Designing a minibinder against a bacterial sugar isomerase

How does a small protein hold a surface that mixes greasy side chains, polar backbone groups and a few charges? That is the problem posed by this site, spread over helix, strand and loop, on a bacterial sugar isomerase involved in processing exogenous sialic acid. A binder must cover the nonpolar parts without leaving buried polar groups unpartnered.

Target sequence: MQWVLAYLAKTPLAQLSCGRHEIDGELIFMNVMEFDTQLAENKKAEMHQTYADVQLLISGIEGIEYSVLTPTEHLEPYHADDDYQLIAEIPDKSQLRMLPGMFAVFLPGEPHKPGCQIAGSGTIKKAVVKVHYSLL

Starting binder, 86 residues: DNYFFNFELRDGGRVSRFMVHVQKDPDTGRYLSKVFMLLDDDDDDDDDIFFADRAYVYEKGGRLYATLILKNLKGDEKILEKVDTR

Predicted complex (target, then binder):
């Protein structure tokens, strides 16, 4: 994990194009994306099994709903091809306000709903680094 | 019960801030934690970033303690601890 954070701190993230960037084959890769936030009620939460997320906000303001607890109910089927599982509602959810330069790490099994609109939010640019569980 | 601890590490002119959310798991009775990190912008290439993905949480004398064991890429450690005084 420290290696990934050092890499991100050295990388001129604002200059990266949107899309996938390989860092270490399929073990470590980064998705750079730009989109408008949506109301949290219009989104589903997600969690992963194969990869941890290192989420970094490059520009804008993003809300992320999350829980410290792993959900056990209301889980949709796992999609192994894209390593995700949707959750209609996070139990005991909390809200995180992401600002540029802030990192959030979500380990496998940790629920999160990123891309949520908050007061003053709009278009965001962010990077999500996927780190294979074997490196954790 | 939800507990929030804010930590700051000042090292080599860099200020790193951590927010730790601690929750007691109602099913097991154990404390779980989640760590969020904010780095001050110092756009210099610096591989001395300290990080931890969890805090160690324990009760002592009726008080709740959260300990961060921060490590950098070189293997250096910094240990920060706070007590909840609620």
């Amino acid at each position: 994990m420290q290696w990934v954070l050092a890499y991100l701190a050295k990388t001129p993230l604002a200059q990266l194009s949107c899309g996938r960037h390989e860092i270490d084959g399929e073990l470590i890769f980064m998705n750079v994306m730009e989109f408008d936030t949506q109301l949290a009620e219009n989104k589903k939460a997600e969690m992963h099994q194969t990869y941890a997320d290192v989420q970094l906000l490059i520009s804008g303001i993003e809300g992320i709903e999350y829980s410290v607890l792993t959900p056990t109910e209301h889980l949709e089927p796992y999609h192994a091809d894209d390593d995700y599982q949707l959750i209609a509602e996070i139990p005991d959810k909390s809200q995180l306000r992401m600002l540029p330069g802030m990192f959030a790490v979500f380990l496998p099994g940790e629920p999160h709903k990123p891309g949520c609109q908050i007061a003053g939010s709009g278009t965001i640019k962010k990077a999500v680094v996927k780190v294979h569980y074997s490196l954790l | 019960d939800n507990y929030f601890f804010n930590f700051e590490l000042r090292d080599g002119g860099r200020v790193s801030r951590f927010m730790v959310h601690v929750q007691k798991d109602p099913d097991t009775g154990r404390y779980l934690s989640k760590v969020f990190m904010l780095l001050d912008d110092d756009d210099d290439d610096d591989d001395d970033i300290f990080f931890a993905d969890r805090a160690y949480v324990y009760e002592k004398g009726g008080r709740l303690y959260a300990t961060l064991i921060l490590k950098n890429l070189k293997g250096d450690e910094k240990i920060l601890e706070k007590v909840d005084t609620r």

All structures and outcomes here come from a predictive model, and real binding may differ. Mutations are always in the binder, and each mutant is compared with the working design, the best one so far.

1. What does S33E/F36L do? On the binder's third strand, S33 grazes the target's V68, while F36 rests against its Y66, L96 and A104. Prediction: a large loss, with no reliable placement on the target. Leucine may fill the hydrophobic patch less well than a flat ring, though the new charge at 33 could also be responsible.

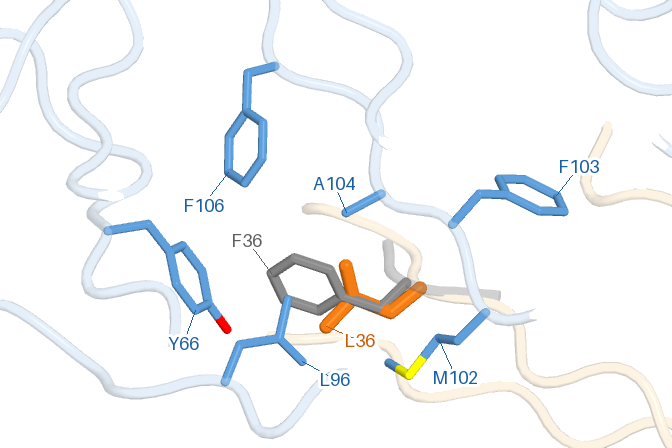
F36L beside the target's Y66, L96 and A104, with the old side chain gray, the new one orange and target residues blue. These views use one predicted model apiece and draw its polar contacts as dashes; a bond that most other predictions lack is treated as absent in the text.

2. How does M19V/F51K fare? M19, on the second strand, brushes the target's L96. F51, on the fourth, lies against the target's M1, L5 and V105 and makes a backbone hydrogen bond to its Q2. Prediction: the loss is large, and the binding arrangement is uncertain. A charged lysine among nonpolar neighbours is the likelier cause, although valine is not tested separately.

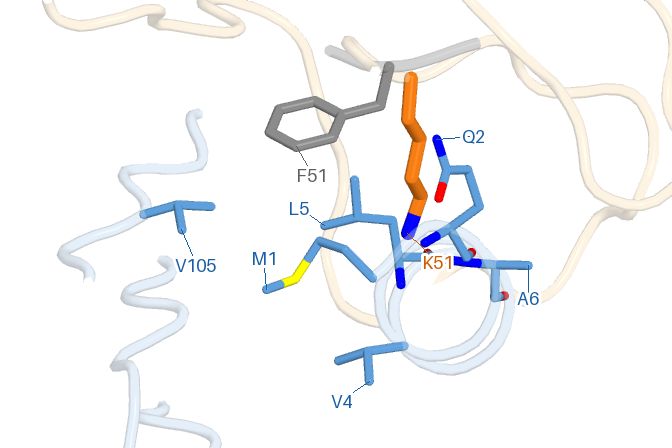
F51K overlaid on the working design's pose, near the target's M1, L5 and V105.

3. What follows from M19Y/Q23N/L32Q/L38Y? Q23, on the second strand, contacts the target's V68 and L69, which L32 only skims. L38 lies on the target's G101 and M102, and M19 is at the margin. Prediction: a loss. N23 keeps the target's V68 and hydrogen-bonds to its D92, Y38 keeps leucine's partners, and Y19 has no steady contact. Binder residues 23 and 25 both let go of the target's L69, so thinner coverage of that loop may contribute.

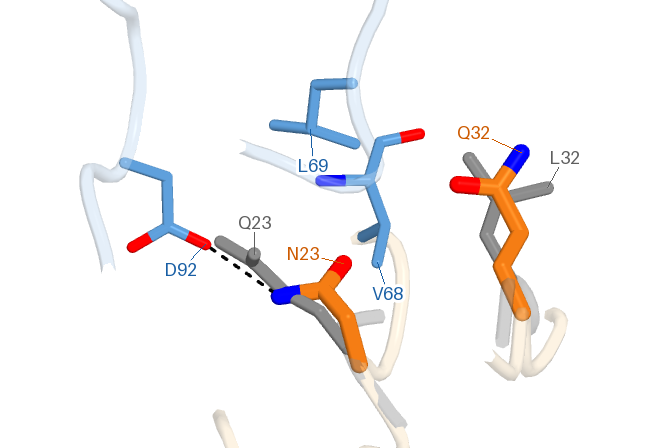
Q23N and L32Q with the target's V68, L69 and D92.

4. Where does K34Q/L39N/F51A lead? K34, on the third strand, lies along the target's F106, hydrogen-bonds to the backbone of its V105 and forms a salt bridge with its E110. Loop residue L39 touches the target's F103, and F51 covers its L5. Prediction: a large loss that leaves no dependable pose. Removing a positive charge and two hydrophobic side chains offers several plausible causes that cannot be separated.

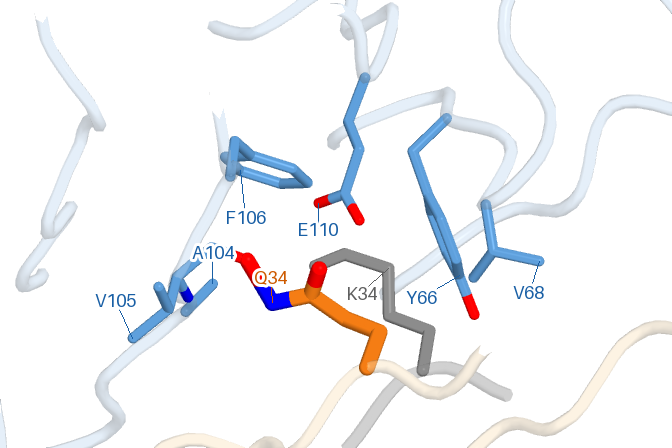
K34Q near the target's V105, F106 and E110.

5. What about F36Y/M37L/K71R/N72F? Next to F36 in its hydrophobic patch, M37 pairs backbone to backbone with the target's F103. On the fifth strand, K71 makes a backbone hydrogen bond to the target's Q2, which N72 just reaches. Prediction: again a large loss, and the complex is poorly defined. Backbone bonds can survive substitution in principle, so the trouble may be side-chain fit, perhaps of the tyrosine hydroxyl.

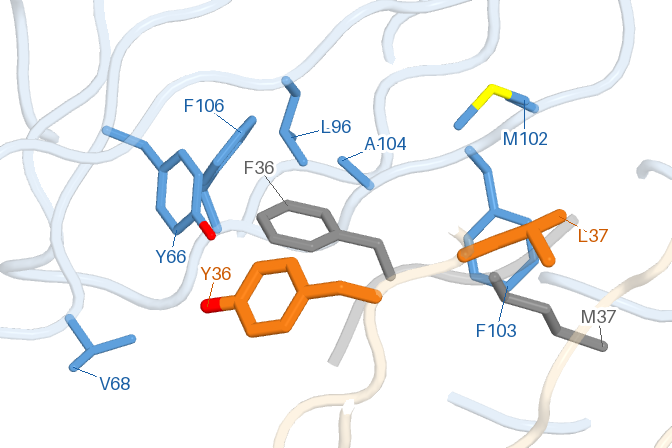
F36Y and M37L with the target's Y66, L96, F103 and A104.

6. What is the effect of F4I/H21Y/L39K/F51Y? H21, on the second strand, hydrogen-bonds to the target's Y66 and leans on that ring and V68, while F4 only grazes Y66. L39 and F51 cover the target's F103 and L5 respectively. Prediction: no convincing complex forms, a large loss. Tyrosine may not reproduce histidine's hydrogen bond, and both 39 and 51 bring polar groups to greasy surfaces.

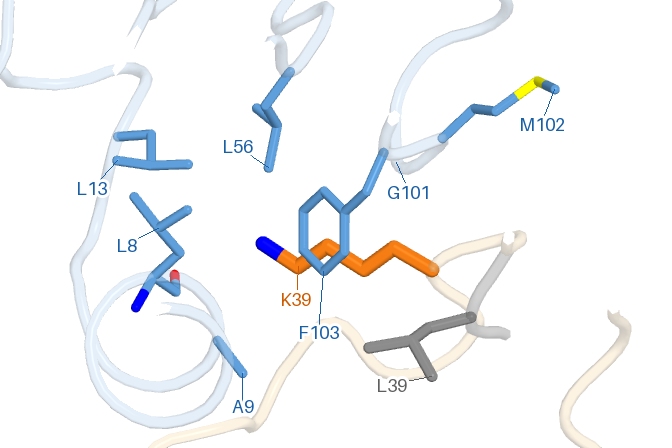
L39K overlaid on the working design's pose, near the target's A9, G101 and F103.

7. How does K34G/F36M/F51Y/K71I compare? These positions supply the salt bridge to the target's E110, the rings against its L96 and L5, and backbone bonds to its Q2. Prediction: a large loss, without a trustworthy pose. Glycine cannot form the salt bridge and tends to destabilize strands, but the other mutations may share the blame.

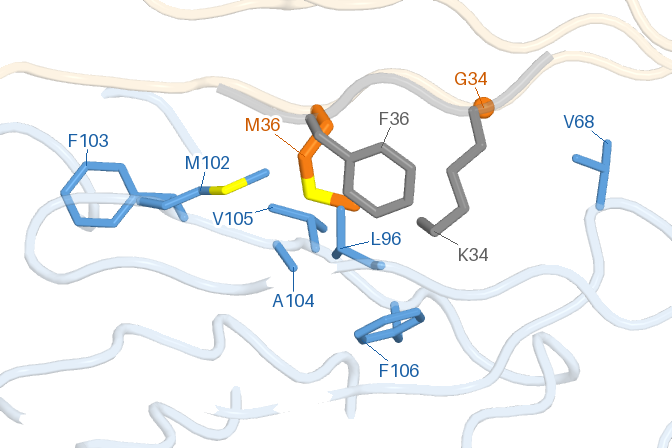
F36M and K34G overlaid on the working design's pose, near the target's L96, A104 and F106.

8. What comes of Q23M/S33R/F36I? Q23 and, lightly, S33 meet the target loop around V68, while F36 spans the target's Y66, L96 and A104. Prediction: this mutant brings a loss. M23 adds contact with the target's D92 and R33 finds no steady partner. I36 retains only the target's L96, suggesting that a smaller, branched side chain cannot span the patch. The binder's F51 also slips off the target's M1, Q2 and V105.

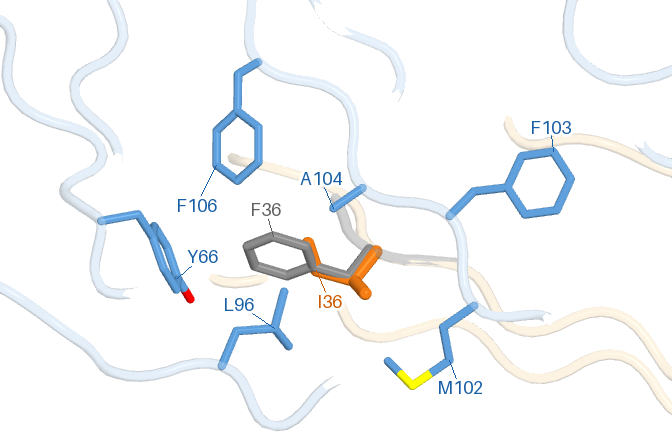
F36I with the target's Y66, L96 and A104.

9. And F36L/F51L/R54E? The two phenylalanines cover the patches around the target's L96 and L5, and R54, on the fourth strand, brushes its L107. Prediction: the loss is large, with no settled placement. F36L recurs from mutant 1, which makes it a suspect, but neither mutant isolates it.

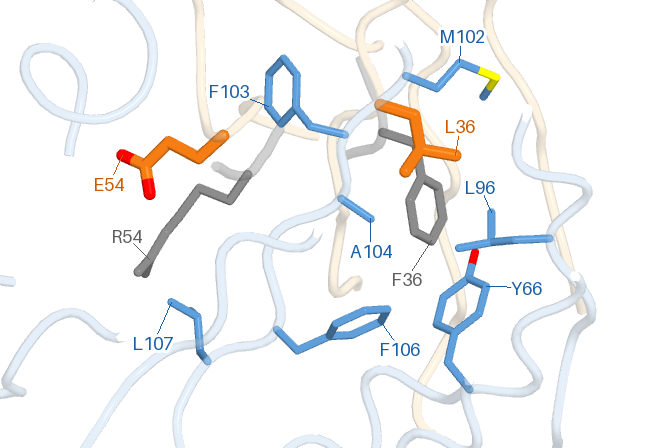
F36L and R54E near the target's Y66, L96 and L107.

10. What does L38K/D42S/A52P do? L38, on the third strand, sits on the target's G101 and M102. Neither D42 in the following loop nor A52 on the fourth strand has a steady partner. Prediction: a gain, and this becomes the working design. K38 keeps the target's M102, P52 grazes its Q2, and S42 stays free. The binder's F51 leaves the target's M1, Q2 and V105, and joins L73 in touching the target's A6. These shifts do not clearly explain the gain, though less negative charge around an aspartate-rich binder loop may help.

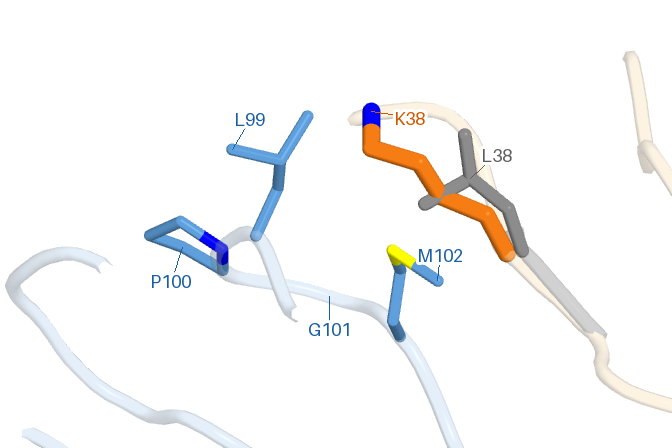
L38K beside the target's P100, G101 and M102.

11. How does H21A/F36H/L73P fare? H21 and F36 both contact the target's Y66, and loop residue L73 lies against its Q2, W3 and A6. Prediction: a large loss, with the binder's position left uncertain. Alanine removes a hydrogen-bonding side chain, histidine makes position 36 more polar, and proline constrains the loop. Any of these could matter.

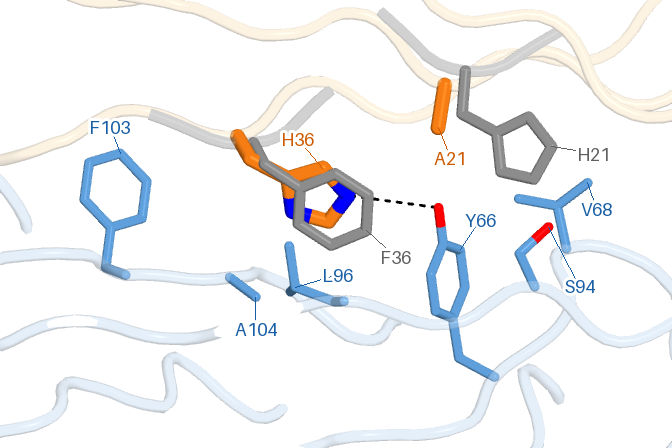
F36H and H21A with the target's Y66, V68 and L96.

12. What follows from S33A/K34E/F51Y? S33 skims the target's V68. K34 now touches the target's Y66 as well as F106, V105 and E110, and F51 rests on its L5 and A6. Prediction: the pose becomes unreliable and the loss is large. Glutamate at 34 would face the target's negative E110, so repulsion is a reasonable inference, although F51Y also appears in two earlier losses.

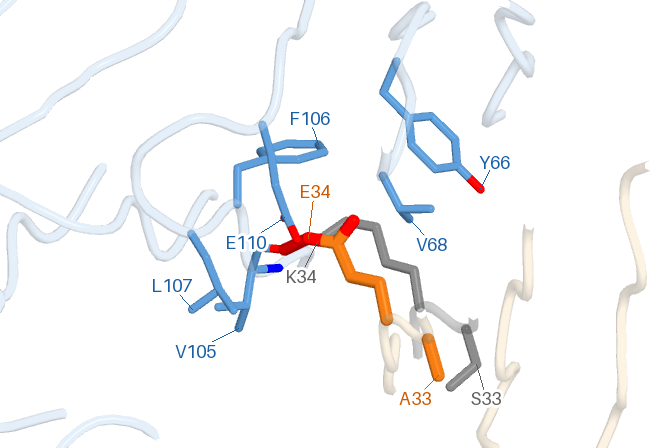
K34E and S33A near the target's V68, F106 and E110.

13. Where does N2Q/L39A lead? The binder's N2, on its first strand, just reaches the target's S94. L39 covers the target's F103 and shares a backbone hydrogen bond with its G101. Prediction: another large loss, with no well-defined complex. Since position 2 is peripheral, the missing hydrophobic bulk at 39 is the more plausible cause.

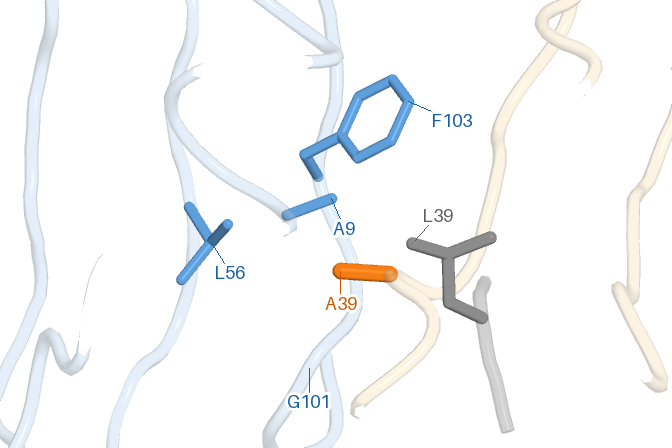
L39A near the target's A9, G101 and F103.

14. What is the effect of E8I/M37F? E8, on the first strand, has no steady target contact, and M37 pairs with the target's F103 through its backbone. Prediction: the pair yields a gain and is carried forward. F37 keeps the backbone bond and adds side-chain contact with the target's L5 and F103, while the binder's K38 gains a hydrogen bond to the backbone of the target's P100. The ring probably bridges helix and strand, though I8, still away from the target, could help the fold.

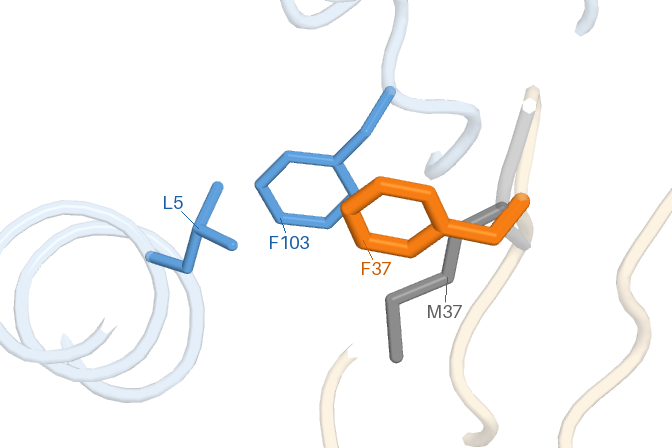
M37F with the target's L5 and F103.

15. What comes of L39I/D41A/D46I/F51L? In the binder's long loop, L39 touches the target's F103, D41 has no steady partner, and D46 lies against the target's K10. F51 covers the target's L5 and A6. Prediction: a gain, giving a new working design. I39 moves to the target's A9, I46 lies on its A6, Y7 and K10, and L51 keeps phenylalanine's partners. The binder's A41 and D44 make backbone hydrogen bonds to the target's K10, and P52 makes one to its Q2. A more hydrophobic loop seems to settle along the helix. F51L, also present in mutant 9, is evidently tolerated in this setting.

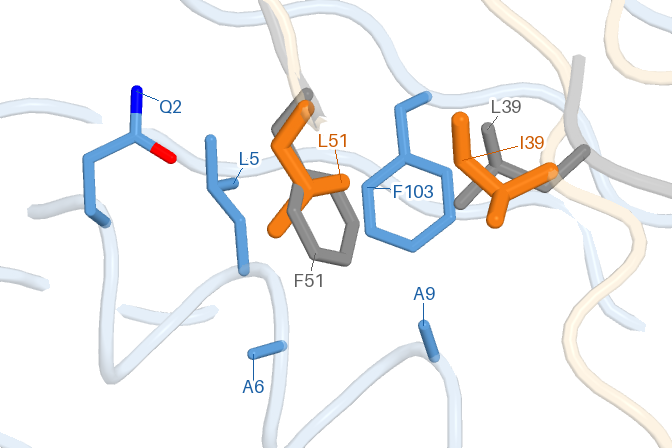
F51L and L39I with the target's L5, A6, A9 and F103.

16. How does N2H/Q23L compare? The binder's N2 grazes the target's S94, and Q23 rests on its V68 and L69. Prediction: essentially no change, so the working design stands. H2 hydrogen-bonds to the target's D92, and L23 reaches that residue while keeping V68 and L69. Extra contacts at this exposed edge apparently add little.

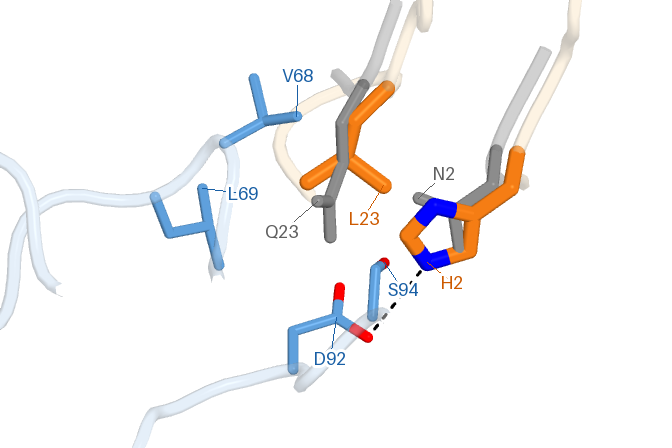
Q23L and N2H with the target's V68, L69, D92 and S94.

The best design overall is mutant 15, which carries E8I/M37F/L38K/L39I/D41A/D42S/D46I/F51L/A52P. It shows a large predicted gain over the start, with a confidently modelled interface.

Final sequence: DNYFFNFILRDGGRVSRFMVHVQKDPDTGRYLSKVFFKIDASDDDIDDIFLPDRAYVYEKGGRLYATLILKNLKGDEKILEKVDTR

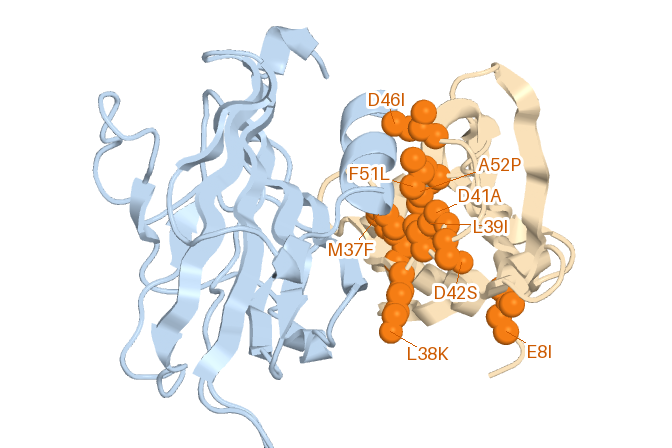
The final complex, with the target pale blue, the binder pale orange and side chains that differ from the start as orange spheres.

So what does this target want? The predictions favor a binder strand paired with the target's F103 backbone, carrying phenylalanine at 36 against the target's Y66, L96 and A104, and another at 37 against its L5 and F103. They favor lysine at 34 opposite the target's E110 and histidine at 21 against its Y66. Lysine at 38 suits the edge by the target's P100 and M102, and glutamine at 23 suffices for its V68 and L69.

Along the target's helix, the predictions favor nonpolar side chains: leucine or isoleucine at 39, isoleucine at 46, leucine or phenylalanine at 51 and leucine at 73, with loop backbone free to hydrogen-bond to the target's K10. They argue against replacing the binder's H21, K34 or F36, and against tiny, charged or polar residues at 39 and 51, including tyrosine at 51. Because every mutant combines mutations, these preferences remain inferences from groups of changes.